Side-chain swaps in a minibinder against a PC4 domain protein

The target is a transcriptional coactivator p15 (PC4) C-terminal domain-containing protein from Bacillota.

Target sequence: MAEIKYEIIEKIAVLSEKGNWTKEFNKVSWNNRPAKFDLRDWNHEEGKMGKGVTLSDEEARILKEALDKTL

Starting binder sequence: GVLRLSPRMARVVDKIVAIAYRVVRRLGGTSARARIRYVTEIHRRVDRLIAGLNLSESELSVVYALVDIGIAEYEEELQ

A model of the two together, with the target as the first chain:
């Protein structure tokens, strides 16, 4: 059975919380590859990963600028 | 941590790697515009591949994380 390794390399922010699930912005390494920005739900108590998206460094920079203009 | 894949999911992951390789190799380039083109095409092909498989939201997000990783690997080859 194939496996995918993942590791949160850097915890950046917890954006919100609902029950045992947190919405987090982190840097995550997948299969020991260099970490990418990652926005994802987590249940750390049960060791479960929820849905999310990865962002390249450029995508994160663009998001930052968009948020600066909108907020 | 470790995500174990069902046989169905493992086959999807294998096909994603092949798709990313073929598209980056065919449409690759170093400009941001070129990247938008091959990322868009890869996402389109992956969407068709997984249509009707009833993957959970969590499984879908892992699929797209692996797409991004595969793209990054072949982008290194363009350097």
């Amino acid at each position: 059975m194939a496996e995918i390794k993942y590791e949160i390399i850097e915890k950046i922010a917890v954006l919100s919380e609902k029950g045992n699930w947190t919405k987090e912005f982190n840097k995550v390494s997948w299969n020991n590859r260099p970490a990418k920005f990652d926005l994802r739900d987590w249940n750390h108590e049960e060791g479960k990963m929820g849905k999310g998206v990865t962002l390249s460094d450029e995508e994160a920079r663009i998001l930052k600028e968009a948020l600066d203009k909108t907020l | 941590g470790v995500l174990r894949l069902s046989p169905r999911m493992a086959r999807v992951v294998d096909k994603i790697v092949a798709i990313a390789y073929r598209v980056v190799r065919r449409l690759g380039g170093t400009s941001a515009r070129a990247r938008i083109r091959y990322v868009t095409e890869i996402h389109r092909r992956v969407d068709r591949l997984i249509a009707g498989l009833n993957l959970s939201e969590s499984e879908l997000s892992v699929v797209y994380a692996l797409v991004d990783i595969g793209i990054a690997e072949y982008e290194e080859e363009l350097q």

Every structure and binding effect here comes from computation, not measurement.

What effect does the binder swap L66A have on affinity? Predicted affinity rises sharply. In the binder's third helix, L66 rests against target I4, which alanine only grazes. The binder shifts, giving up hydrogen bonds to target M49 and R40 while bringing its own L3 and V13 against I4. The smaller side chain probably makes room for a better fit. This variant becomes the running best.

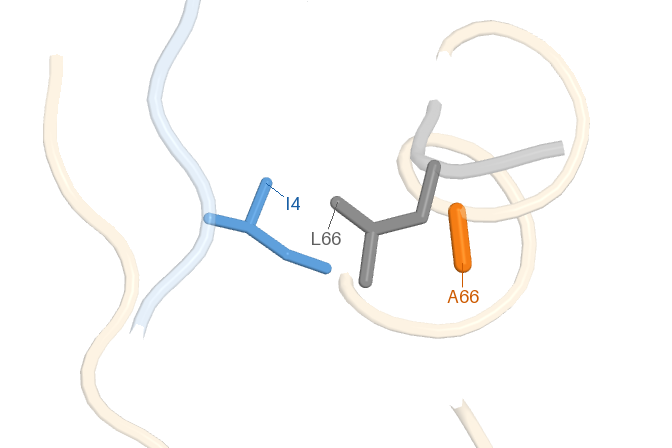
L66A near target I4, with the old binder laid onto the new pose, the old side chain gray, the new one orange and the target blue. In every panel, a dashed line is a polar contact in that particular model; only those that persist from model to model count as bonds in the text.

If R35A is the only difference from the running best, does binding stay the same? No, it is predicted to fall steeply. From the second helix, binder R35 hydrogen-bonds to the backbone and side chain of target T54 and forms a salt bridge with target E59. Alanine can do neither, which likely outweighs any relief from repulsion by target K36.

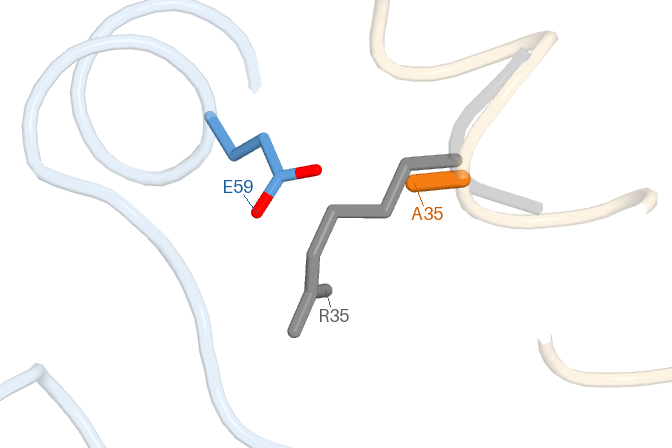
R35A near target E59, with the old binder laid onto the new pose.

Does L3I/D68W make the binder stick better? No, modelled binding is much worse. In the binder's strand, isoleucine keeps the backbone hydrogen bond to target I4. In the third helix, tryptophan lies against target T54, giving up aspartate's salt bridge to target R40 and its contact with target W30. The lost charge pair is a plausible cause, but neither swap is tested alone.

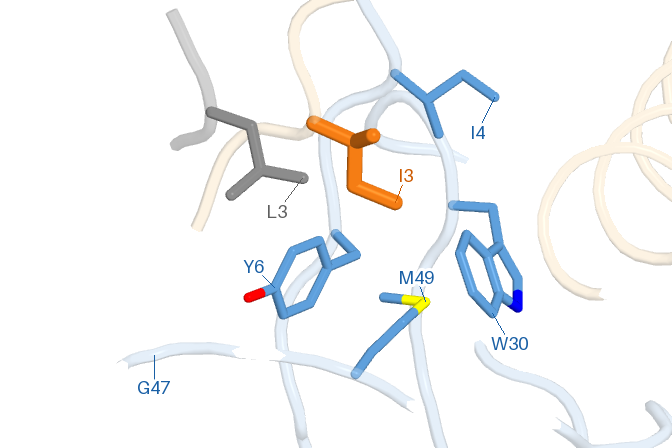
L3I among target I4, Y6, W30, G47 and M49.

Is Y64Q enhancing, neutral or detrimental? It is predicted to be strongly detrimental. Binder Y64, in the third helix, lies along target M49, G50 and K51. Glutamine meets target T54 instead, and the binder shifts. A broad ring probably suits this stretch, where glycine leaves the backbone accessible.

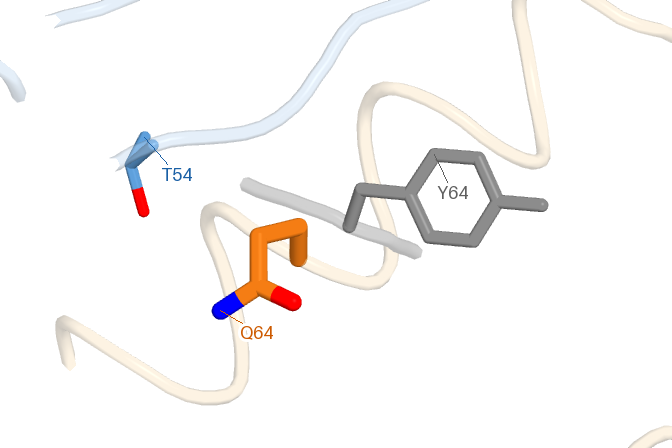
Y64Q near target T54, with the old binder laid onto the new pose.

How does R35Q/Y64L affect affinity? Computed affinity drops a long way. Binder Q35 hydrogen-bonds to target S56 but loses arginine's links to target T54 and E59. Binder L64 only brushes target G52, leaving the ring's contacts unreplaced. Either loss could be responsible.

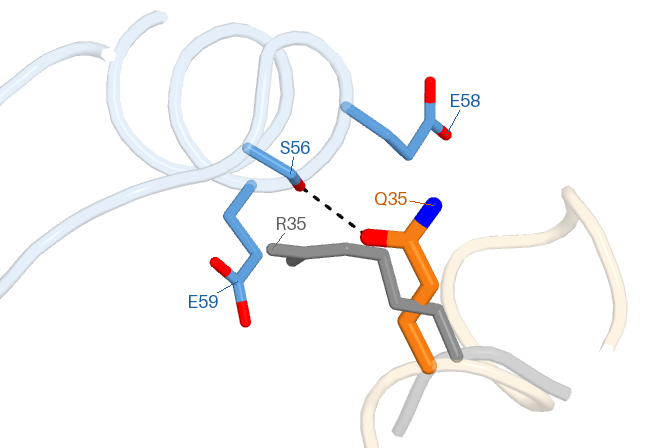
R35Q near target S56, E58 and E59, with the old binder laid onto the new pose.

With A10M/D14K as the only difference, is binding unchanged? No, a large decrease is predicted. In the binder's first helix, M10 makes fuller contact with target M1 than alanine does, while K14 loses aspartate's hydrogen bond to the M1 backbone. Positive charge may be unwelcome beside the target's amino terminus, though this pair cannot separate the swaps.

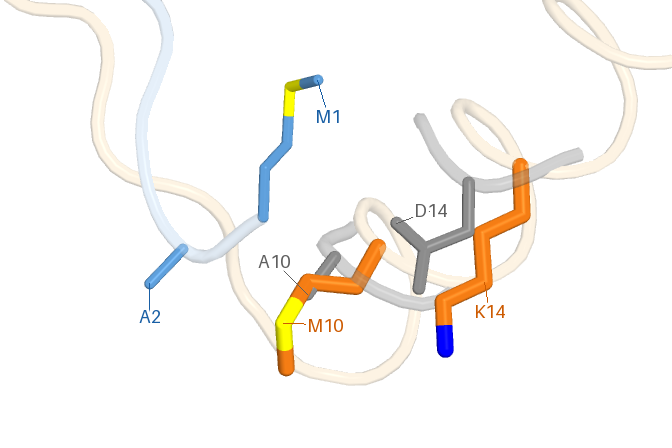
A10M/D14K beside target M1 and A2.

Would A66Q give the binder a better grip? No, the predicted grip is far weaker. Glutamine, like alanine, scarcely reaches target I4, but contacts elsewhere disappear, including binder V13 with I4 and binder Y64 with target M49. Since leucine also fares much worse than alanine, the position seems to need a small residue.

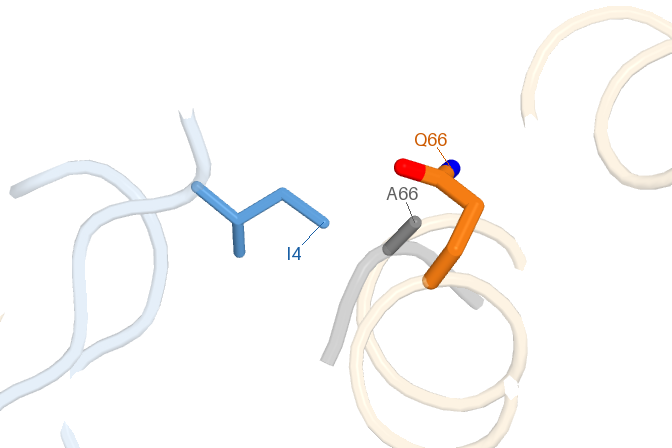
A66Q beside target I4.

Does A10Y/D14Y count as enhancing, neutral or detrimental? It is neutral in the prediction, so the running best stands. Binder Y10 leans on target A2, and binder Y14 loses the hydrogen bond to target M1. That bond is apparently dispensable, unless the new packing compensates for it.

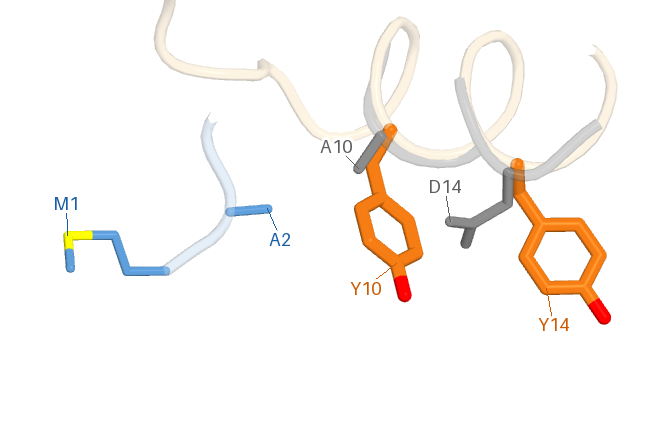
A10Y/D14Y beside target M1 and A2.

What does A10L do to affinity? It has no discernible predicted effect and is not kept. Leucine improves on alanine's faint contact with target M1, but binder V13 parts from target I4. The gain and loss may cancel.

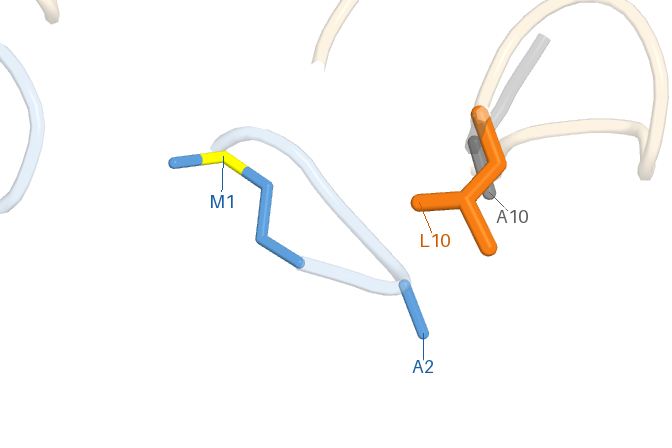
A10L beside target M1 and A2.

If only R35D is introduced, does binding hold steady? No, it is expected to weaken greatly. Aspartate makes no lasting contact, forfeiting the bonds to target T54 and E59, and it shares the charge of E59. Alongside the alanine and glutamine variants, this suggests that arginine's reach and positive charge matter here.

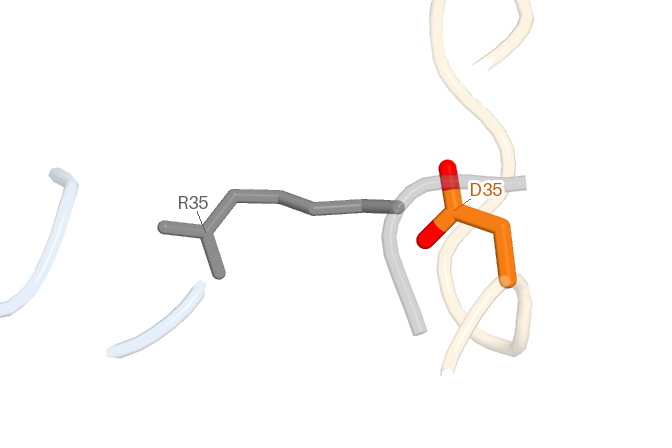
R35D, with the old binder laid onto the new pose and no target residue near enough to draw.

Does V2F help the binder hold on? No, it makes predicted binding much worse. In the binder's strand, valine sits against target E3, and phenylalanine keeps that contact while adding target K5. The contacts do not explain the decline.

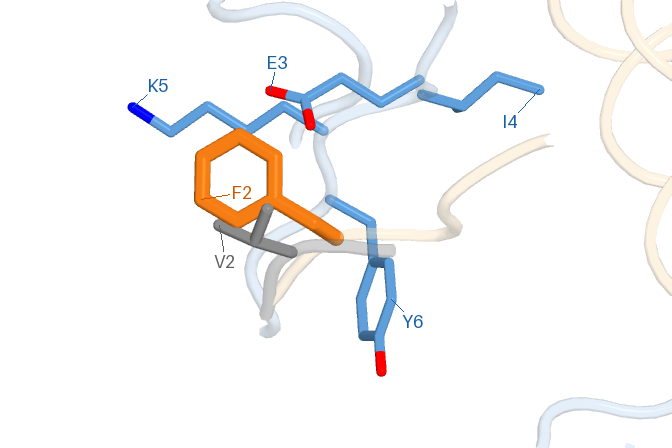
V2F alongside target E3, I4, K5 and Y6.

How should G1A/S61D be classed: enhancing, neutral or detrimental? It is computed to be severely detrimental. In the running best, G1 in the strand pairs with the backbone of target Y6, and S61 in the third helix hydrogen-bonds to the backbone of target M49. The variant cannot be placed reliably on the target, so its contacts are unknown and neither swap can be singled out.

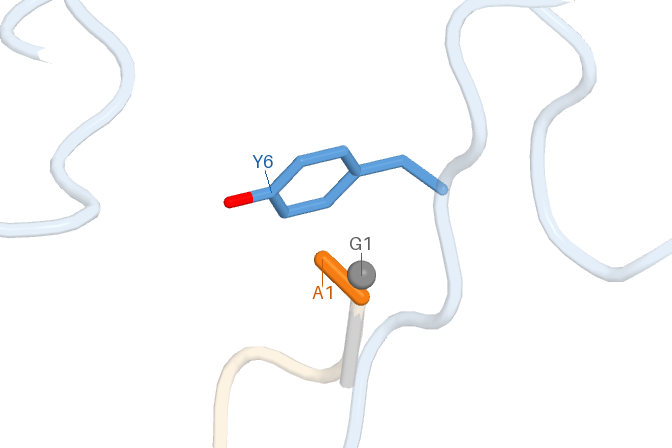
G1A beside target Y6.

What is the effect of A10K on affinity? Predicted affinity falls sharply. Lysine finds no stable partner where alanine grazes target M1. Binder L5 also leaves target I4, and binder E73 loses its salt bridge to target R33. Leucine is tolerated here, as is tyrosine alongside D14Y, so charge is a likelier problem than size.

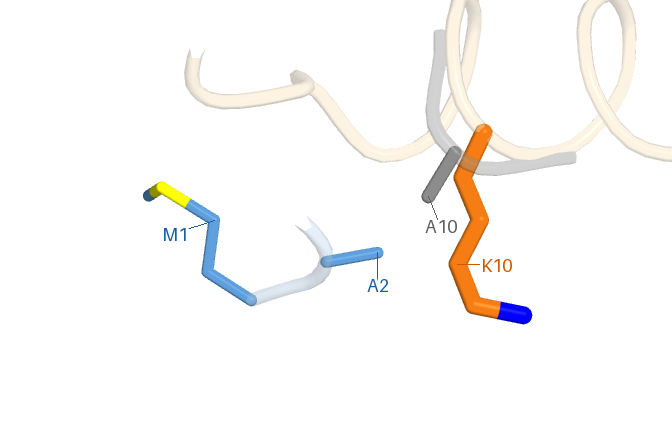
A10K beside target M1 and A2.

Does binding remain the same with V17D/Y64W? No, it is predicted to increase, and both swaps enter the running best. Binder W64 covers target M49, G50 and K51 as tyrosine does, while position 17 in the first helix has no consistent contact before or after. Elsewhere, the gains include binder A32 against target E58, though binder A65 loses target I4 and W30. The larger ring may cover the surface better, but the credit belongs to the pair.

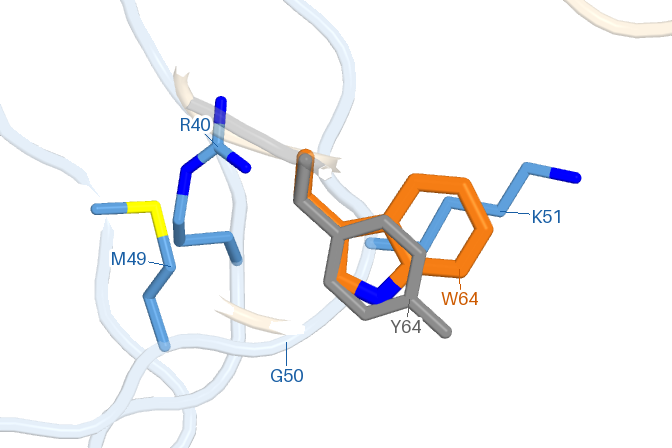
Y64W among target R40, M49, G50 and K51.

Does I69A make the binder stick better? Yes, modelled binding improves, and the swap is carried forward. In the third helix, I69 presses on target I4, W30 and N31, which alanine only skims. Binder A65 now regains I4 and W30, although a few contacts lapse, including binder W64 with target M49. Less bulk may let the helix settle more comfortably.

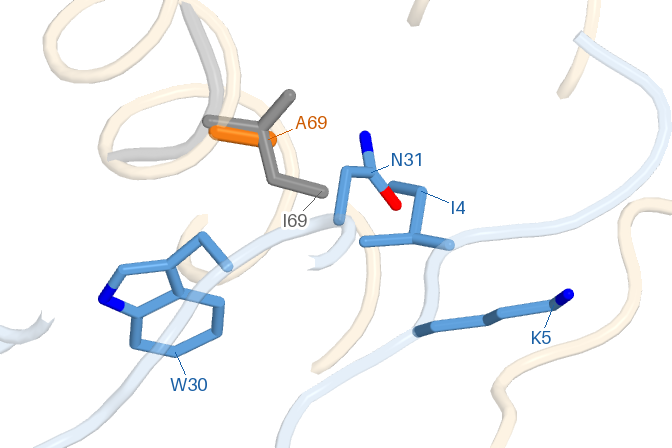
I69A among target I4, K5, W30 and N31.

Is I36F best described as enhancing, neutral or detrimental? The prediction is neutral, and the running best stays. In the binder's second helix, both isoleucine and phenylalanine hardly reach target E59, so the ring probably has little to add.

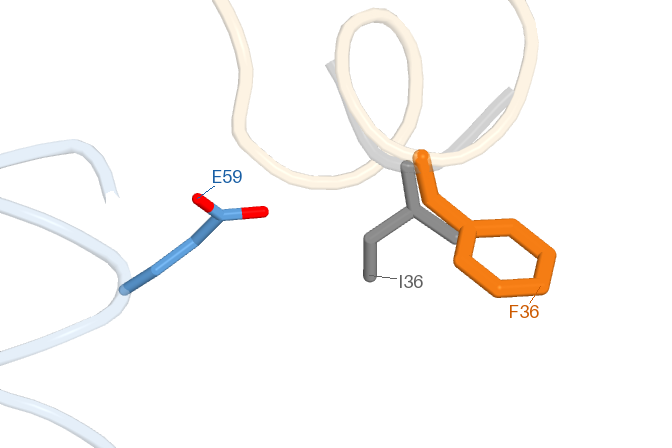
I36F near target E59.

The best design overall carries V17D/Y64W/L66A/I69A and is predicted to bind far better than the start.

Final binder sequence: GVLRLSPRMARVVDKIDAIAYRVVRRLGGTSARARIRYVTEIHRRVDRLIAGLNLSESELSVVWAAVDAGIAEYEEELQ

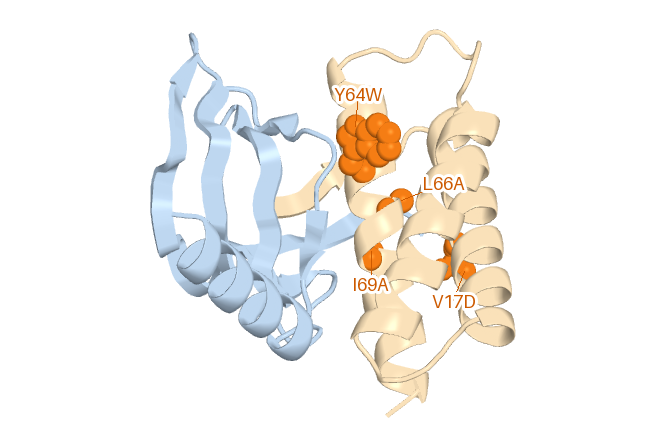
The whole final complex, with the target pale blue, the binder pale orange and the side chains that differ from the start as orange spheres.

The predictions favor a binder whose opening residues pair backbone to backbone with target A2, I4 and Y6. They favor arginine at binder position 35 to reach target T54 and E59, an aromatic ring at 64 against target G50 and K51, and alanine at 66 and 69, where bulk near target I4 appears to hinder the fit. The best model also keeps binder S61 bonded to target M49, and pairs binder acids with target bases: D47 with K51, E57 with K48, D68 with R40, E75 with K36, and both E73 and E76 with R33.

On the binder, the predictions argue against lysine at 10, phenylalanine at 2, glutamine at 64 and every tested replacement for R35. They also disfavor L3I/D68W, A10M/D14K and G1A/S61D, each judged only as a pair. Larger hydrophobic side chains at 10 or 36 bring no predicted benefit.